Designing a minibinder against the copper-sensitive operon repressor

An isoleucine near the end of the target, the copper-sensitive operon repressor, lies against a histidine, a phenylalanine and another isoleucine from the starting minibinder. Around it stretches a helical surface with a nonpolar middle and charged edges.

Target: MNTGIMTTTESGHDHAHGYMSDKDEYLKRLRRIEGQARGLQRMVEEEKYCIDILTQVSAMTKALQAVGLGLLEDHLSHCVVDAARSGDDAETAAKIKEASAAIARFSRS

Starting binder: SKKEKEAREKLIDIALDLHRDFIEVLQNASPSNRKKALLEVIEAAKKRLEKFLKKHGGKAIIILEAVEDAIEEFEEAADEQ

The predicted pose of the binder on its target:
Amino acid sequence: MNTGIMTTTESGHDHAHGYMSDKDEYLKRLRRIEGQARGLQRMVEEEKYCIDILTQVSAMTKALQAVGLGLLEDHLSHCVVDAARSGDDAETAAKIKEASAAIARFSRS
Amino acid sequence: SKKEKEAREKLIDIALDLHRDFIEVLQNASPSNRKKALLEVIEAAKKRLEKFLKKHGGKAIIILEAVEDAIEEFEEAADEQ
């Protein structure tokens, strides 16, 4: 986690959100996954044994799933907390339901 | 009121802990242990909700319904594992 210092002193409504810090981390993870994909390309080009390729496919799948679940936890939990802080019970309930459905759907994929 | 705010906060905490714990199992549990671990998360959430209902009754009813729906939905998802 080594992003440059981000200034929040710009005029107007500066929104230094956790998602910006999380954005850099997710991009870093996705770049690693991109490298895994390039590695798979080389294995196919070199006609590596299919079980070795499947092992790498499995590793890449797990890495993508981890990014997806992290995005769900991070963004959807923030949405629920923001709704709760507003004091709007109907919005809070809606955000809980939205997050629950997204997590359950992801578990089936 | 103070009691209504407390009830709301507890329901939100139950939901957030359920979401986090379910996700954590999805990320960390081995395939052979995944279903069992998910069902344990569900059972813990059910026990917290039962304790909530004894103490608070039906306060924050719409949020309570969302928590109940989440528990049911996650239980179905866990059973499919």
């Amino acid at each position: 986690m080594n992003t440059g210092i981000m200034t929040t002193t710009e005029s107007g409504h500066d929104h230094a959100h956790g998602y910006m810090s999380d954005k850099d981390e997710y991009l870093k993870r996705l770049r690693r996954i991109e490298g895994q994909a390039r590695g798979l390309q080389r294995m196919v080009e070199e006609e590596k044994y299919c079980i070795d390729i499947l092992t790498q496919v499995s590793a890449m799948t797990k890495a993508l799933q981890a990014v997806g679940l992290g995005l769900l936890e991070d963004h959807l939990s923030h949405c629920v907390v923001d709704a709760a802080r507003s004091g709007d019970d109907a919005e809070t309930a809606a955000k809980i339901k939205e997050a629950s459905a997204a997590i359950a759907r992801f578990s089936r994929s | 009121s103070k009691k209504e705010k407390e009830a709301r906060e507890k329901l939100i905490d139950i939901a957030l802990d359920l979401h986090r714990d379910f996700i954590e199992v999805l990320q960390n549990a081995s395939p052979s242990n995944r279903k069992k671990a998910l069902l344990e998360v569900i059972e813990a959430a059910k026990k917290r909700l039962e304790k909530f209902l004894k103490k608070h009754g039906g306060k924050a009813i719409i949020i309570l319904e969302a928590v109940e729906d989440a528990i049911e939905e996650f239980e179905e998802a866990a059973d499919e594992q």

Every structure and binding effect described here comes from prediction, and none from laboratory measurement. The binder meets the target with helices 1 and 3. Each variant is made from the best design so far, called the template, and its changes carry forward only if it beats that template.

1. Binder Glu73, in helix 3, rests against target Ala104. Is E73P predicted to damage the interface? No, binding likely holds. Proline only grazes Ala104, and binder Phe74 loses that residue too, while binder Val67 gains target Ile96. Proline usually strains a helix, yet no net cost shows here.

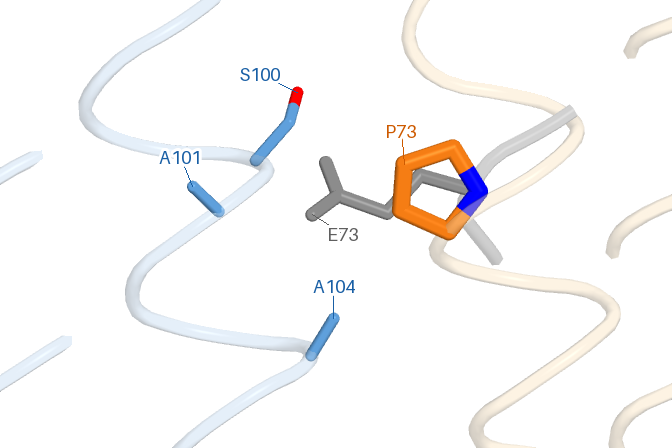
E73P beside target Ser100, Ala101 and Ala104, with the old side chain gray, the new one orange and target residues blue. Here and below, any dashes link polar atoms that lie close in one sampled model; the text goes by what most predictions agree on, which may be fewer bonds.

2. Binder Arg20, in helix 1, only brushes target Glu73. Is R20Y predicted to improve on the template? Yes, it is an improvement, and it becomes the template. Tyrosine lies against target Leu76 and hydrogen-bonds to Ser77, while neighboring contacts rearrange. A ring tipped with a hydroxyl probably suits this pairing of a nonpolar and a polar residue.

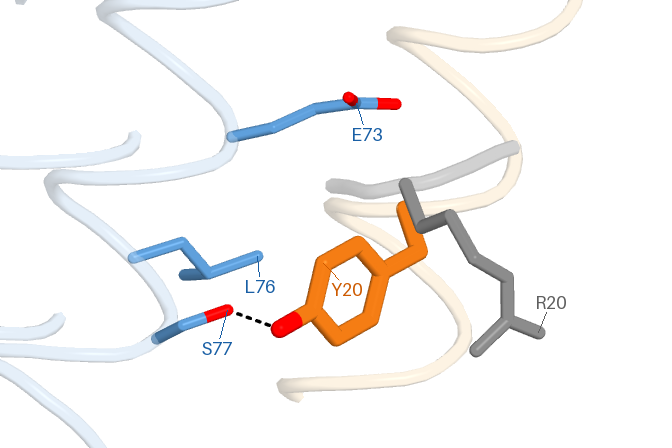
R20Y with target Glu73, Leu76 and Ser77.

3. Binder His19, in helix 1, contacts target Leu76, Ala99, Ser100 and Ile103, and hydrogen-bonds to the Ser100 backbone. Does H19T retain less predicted affinity than the template? Yes, it retains less. Threonine keeps only Ile103, and binder Leu16 and Ile23 lose target Val81 and Leu72, respectively. It is probably too short to fill the ring's space.

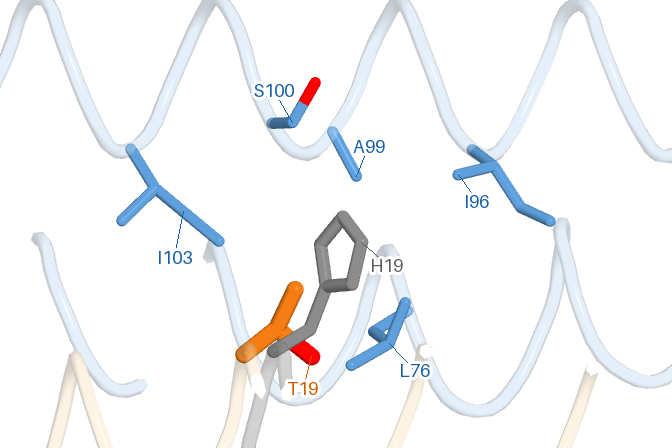
H19T among target Leu76, Ile96, Ala99, Ser100 and Ile103.

4. Binder Asp69, in helix 3, forms a salt bridge with target Lys97. Does D69E harm the modelled interface? No, binding likely holds. Glutamate makes the same bridge, suggesting that the flexible lysine accommodates either length of acid.

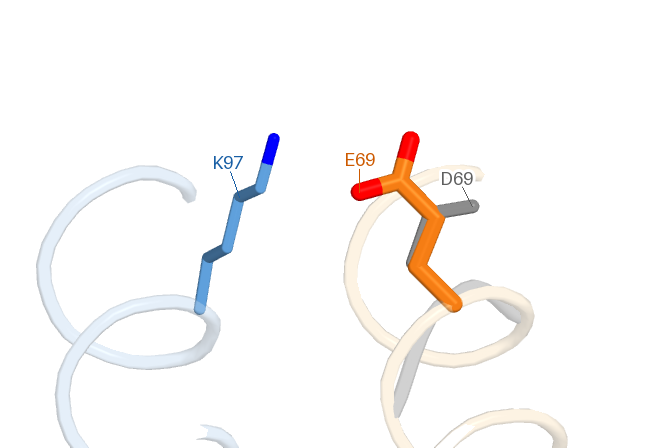
D69E with target Lys97.

5. H19V/I63L replaces the binder histidine between target Leu76 and Ile103, along with binder Ile63, which meets target Asp89 and Thr92 from helix 3. Is this a predicted improvement? No, it is a step backward. Leu63 keeps those partners and adds Ala93, but Val19 reaches only Ile103. The resemblance to H19T points toward position 19, although neither change is tested alone.

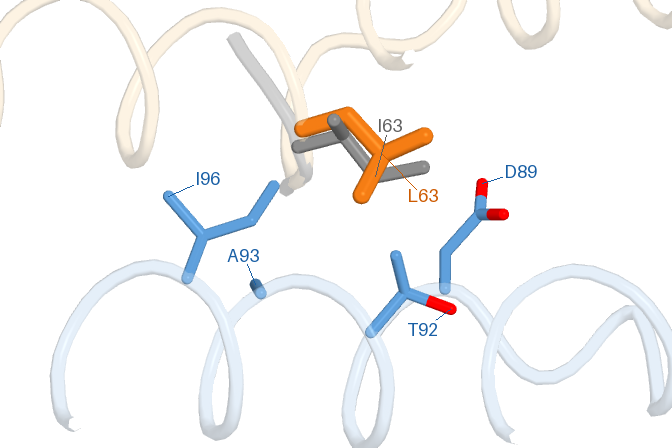
I63L near target Asp89, Thr92, Ala93 and Ile96.

6. Binder Lys5, in helix 1, has no steady target partner, and Ile62, in helix 3, leans on target Asp89. Is K5R/I62S expected to retain less affinity? No, it retains about the same. Arg5 finds no lasting contact, Ser62 skims target Asp89, Ala90 and Ala93, and binder Tyr20 loses its hydrogen bond. Bulk at position 62 seems dispensable.

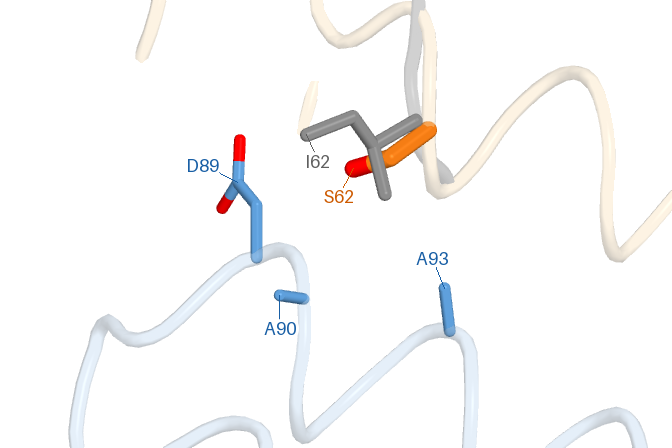
I62S near target Asp89, Ala90 and Ala93.

7. Binder Ile12, in helix 1, sits against target Ala84 and Thr92, with binder Ile62 against target Asp89. Is I12L/I62A predicted to damage the interface? Yes, binding likely suffers badly, and the binder cannot be placed reliably. Since the variant with Ser62 holds up, leucine's different branching at position 12 is the stronger suspect, but the pair leaves this unsettled.

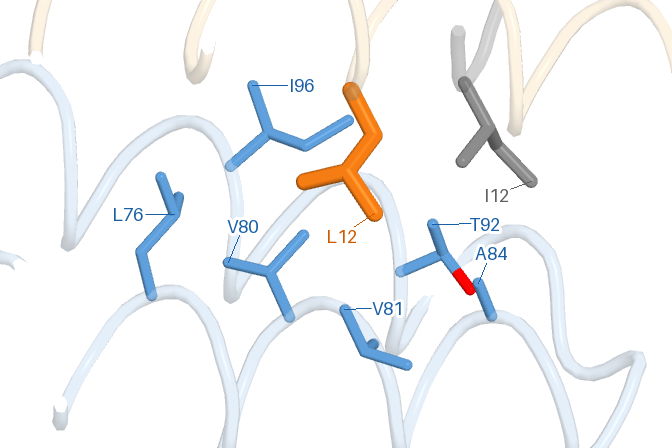
I12L, overlaid on the template's pose, near target Val80, Ala84, Thr92 and Ile96.

8. In the current template, binder Glu73 hydrogen-bonds to target Ser100 and the Ala101 backbone and touches Ala101 and Ala104. Binder Ala77, a turn along helix 3, also meets Ala104. Is E73N/A77R predicted to beat the template? No, it is a large step backward. The binder shifts, Asn73 makes only faint contact, and Arg77 lands near target Arg108. Repulsion and crowding from the new arginine are plausible causes, though the asparagine may contribute.

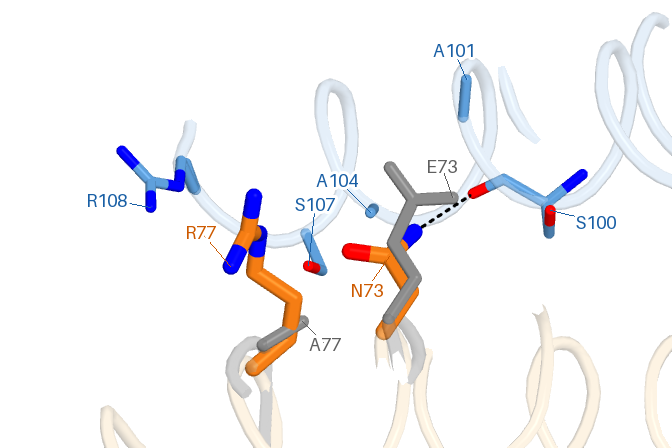
E73N/A77R with target Ser100, Ala101, Ala104, Ser107 and Arg108.

9. H19M alters the binder histidine that touches target Leu76, Ala99, Ser100 and Ile103. Is the modelled affinity lower than the template's? Yes, it is lower. Methionine keeps the nonpolar partners but loses Ser100, including the backbone hydrogen bond. Reach alone apparently cannot replace a flat, partly polar ring.

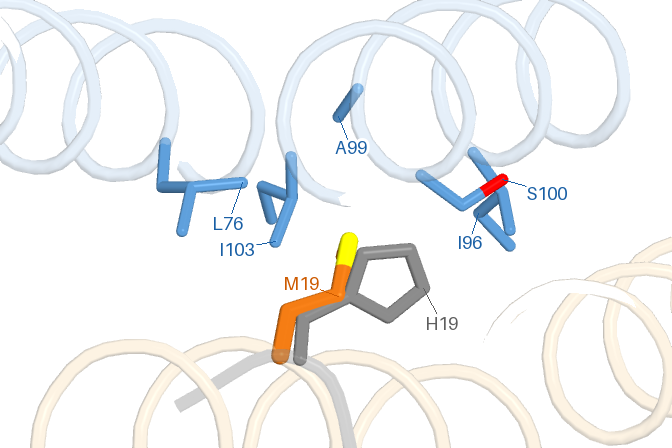
H19M among target Leu76, Ile96, Ala99, Ser100 and Ile103.

10. H19Q puts an amide in place of the same ring, which lies between target Leu76 and Ile103 and bonds to Ser100. Does it damage the predicted interface? Yes, binding likely suffers severely. The binder moves, leaving Gln19 in slight contact with target Thr61, outside the original site. A flexible polar chain probably fits this largely nonpolar spot poorly.

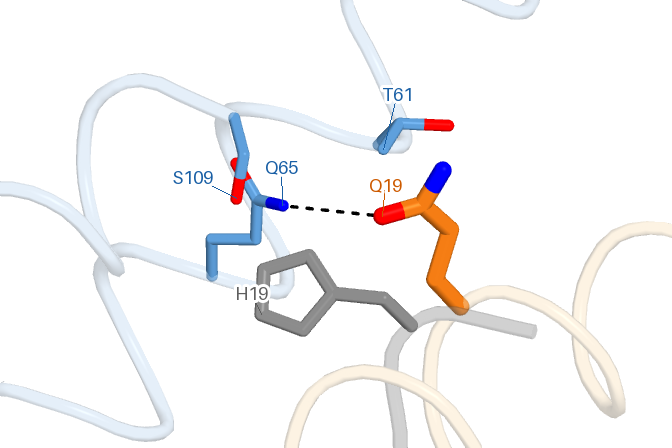
H19Q, with the template overlaid on the new pose, near target Thr61, Gln65 and Ser109.

11. H19Q/S32A changes binder His19, with its contacts around target Ser100, and binder Ser32, in helix 2, which has no steady partner. Is the pair an expected improvement? No, it falls far behind. Ala32 likewise stays clear of the target. The binder shifts, and Gln19 hydrogen-bonds to Ser100 and touches Ile103 but misses Leu76 and Ala99. A hydrogen bond seems insufficient without the ring's fit.

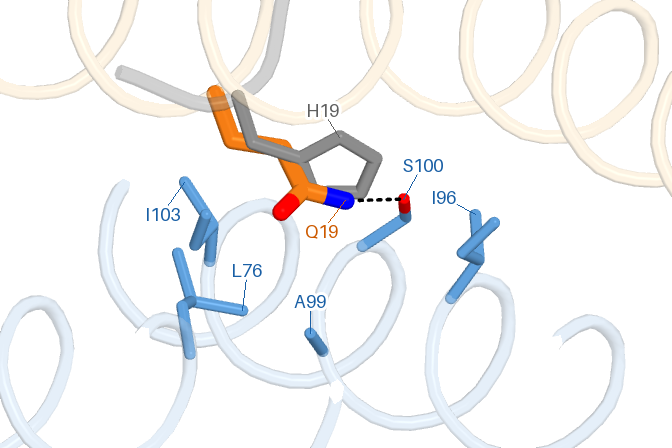
H19Q among target Leu76, Ile96, Ala99, Ser100 and Ile103.

12. Binder Glu73 engages target Ser100, Ala101 and Ala104, while binder Glu80, late in helix 3, lies along target Arg108 in a salt bridge. Does E73D/E80N retain less predicted affinity? No, it retains roughly as much. Both shorter side chains withdraw to glancing contact, so the hydrogen bonds and bridge they give up appear to add little.

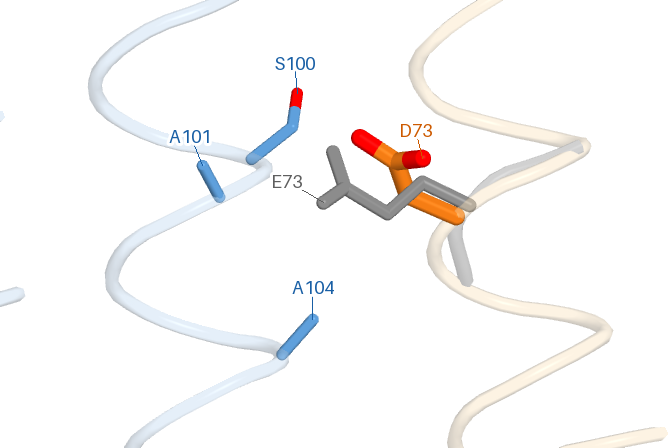
E73D beside target Ser100, Ala101 and Ala104.

13. Binder Asp79, in helix 3, makes no lasting contact with the target. Is D79E predicted to hurt the interface? No, binding likely holds. Glutamate also lacks a partner, and keeping the same charge away from the interface would be expected to matter little.

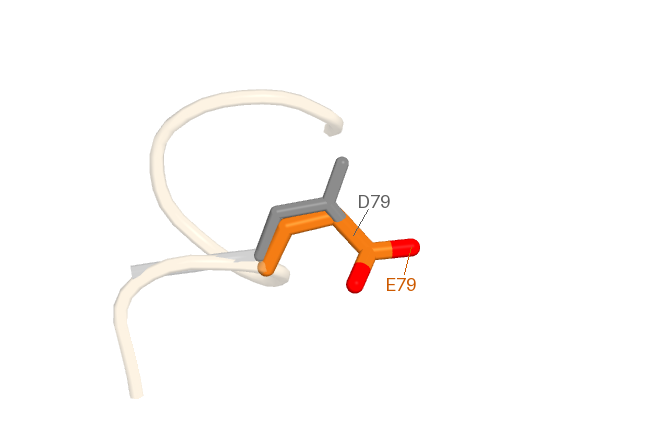
D79E, with no target residue close enough to draw.

14. Binder Ala66, in helix 3, nestles against target Ala93, Ile96 and Lys97. Does A66D improve on the template in the prediction? No, it is far worse, with no dependable binding arrangement. Despite the nearby lysine, aspartate probably forces extra bulk and a charge into a tight, mostly nonpolar space.

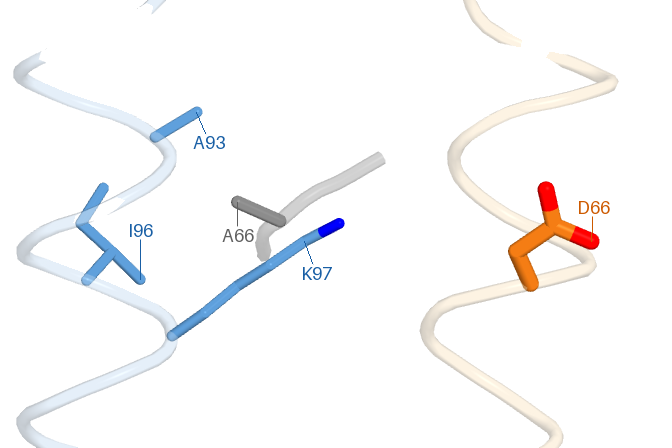
A66D, overlaid on the template's pose, with target Ala93, Ile96 and Lys97.

15. Binder Glu80 lies along target Arg108 and pairs with its charge. Is E80D expected to retain less affinity? No, it retains about the same. Aspartate keeps the salt bridge without the close packing, consistent with a forgiving position at the edge of the site.

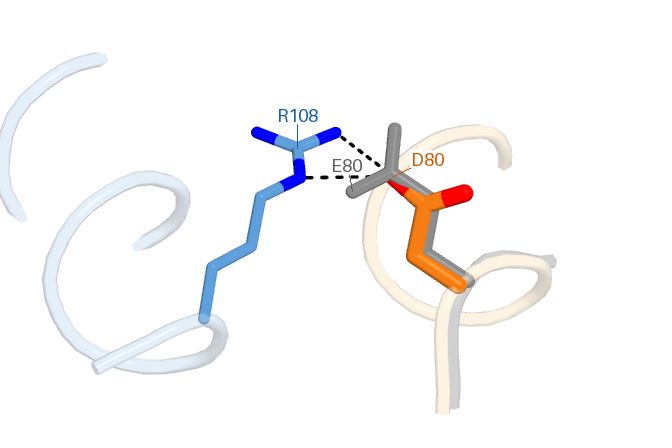
E80D with target Arg108.

16. Binder Lys5 has no steady partner, and binder Gln27, in helix 1, touches target Leu69. Is K5R/Q27R predicted to damage the interface? No, it likely benefits binding, and the variant becomes the template. Arg27 keeps Leu69 and adds a salt bridge to target Glu73, while binder Ile23 regains Leu69. Arg5 still has no partner, so the bridge is the likelier explanation, though neither change is isolated.

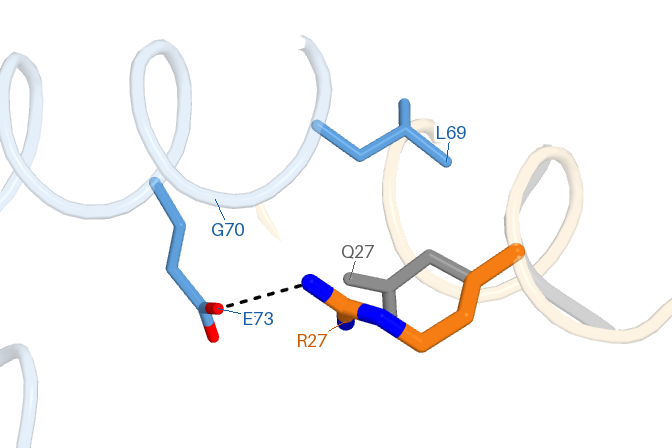
Q27R with target Leu69, Gly70 and Glu73.

17. In this template, binder His19 still contacts target Leu76, Ala99, Ser100 and Ile103, though without the hydrogen bond. Is H19Q a predicted improvement here? No, it is a major step backward, and no convincing complex emerges. This again suggests that the ring's shape matters beyond any hydrogen bond.

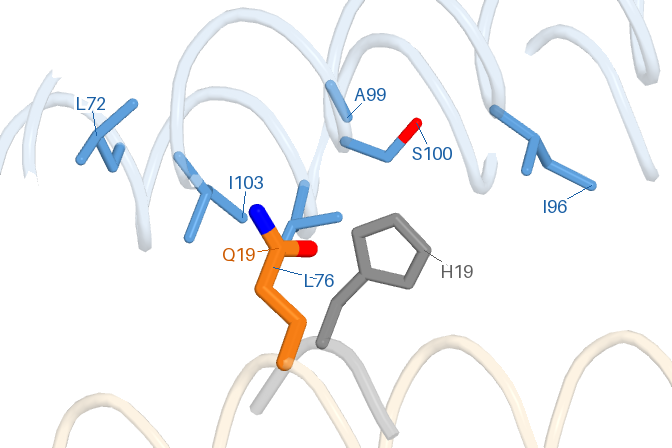
H19Q, overlaid on the template's pose, among target Leu72, Leu76, Ala99, Ser100 and Ile103.

18. Binder Phe22, in helix 1, covers target Ile103, and binder Glu73 hydrogen-bonds to target Ser100 and touches Ala101 and Ala104. Does F22E/E73Q retain less predicted affinity? Yes, far less, and the binder's placement becomes uncertain. Position 73 tolerates proline and aspartate in other variants, so a charge against Ile103 is the more probable cause, although the two effects cannot be separated.

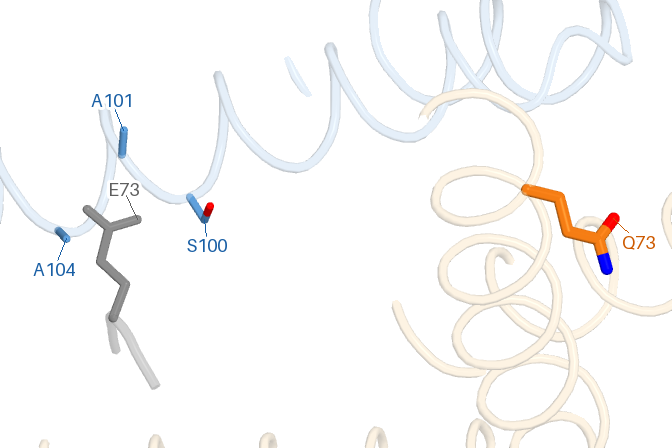
E73Q, overlaid on the template's pose, beside target Ser100, Ala101 and Ala104.

The best design overall is variant 16, which carries K5R/R20Y/Q27R relative to the start. It is predicted to bind far better than the starting design, with a confidently modelled interface.

Final binder: SKKEREAREKLIDIALDLHYDFIEVLRNASPSNRKKALLEVIEAAKKRLEKFLKKHGGKAIIILEAVEDAIEEFEEAADEQ

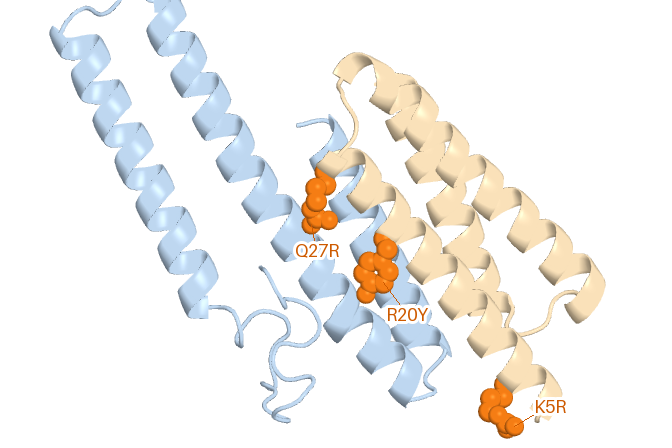
The final complex, with the target pale blue, the binder pale orange and side chains that differ from the start as orange spheres.

The predictions favor a binder that fits closely over target Leu76, Ile96, Ala99 and Ile103. At binder position 19 they prefer histidine to threonine, valine, methionine and especially glutamine. They favor tyrosine at 20, against target Leu76 and Ser77, and a small alanine at 66. On evidence from paired changes, they also favor arginine at 27, opposite target Glu73, and keeping binder Ile12, Phe22 and Ala77. Binder Leu16, Ile23, Leu26 and Phe74 supply further nonpolar contact but are never varied.

The modelled edges are more permissive. Either acid serves at binder positions 69 and 80, facing target Lys97 and Arg108, and positions 62 and 73 can accept smaller residues. The predictions argue against losing the ring at 19 or putting an acid at 66 and, less certainly, against an acid over target Ile103 or a bulky positive side chain at 77, next to target Arg108.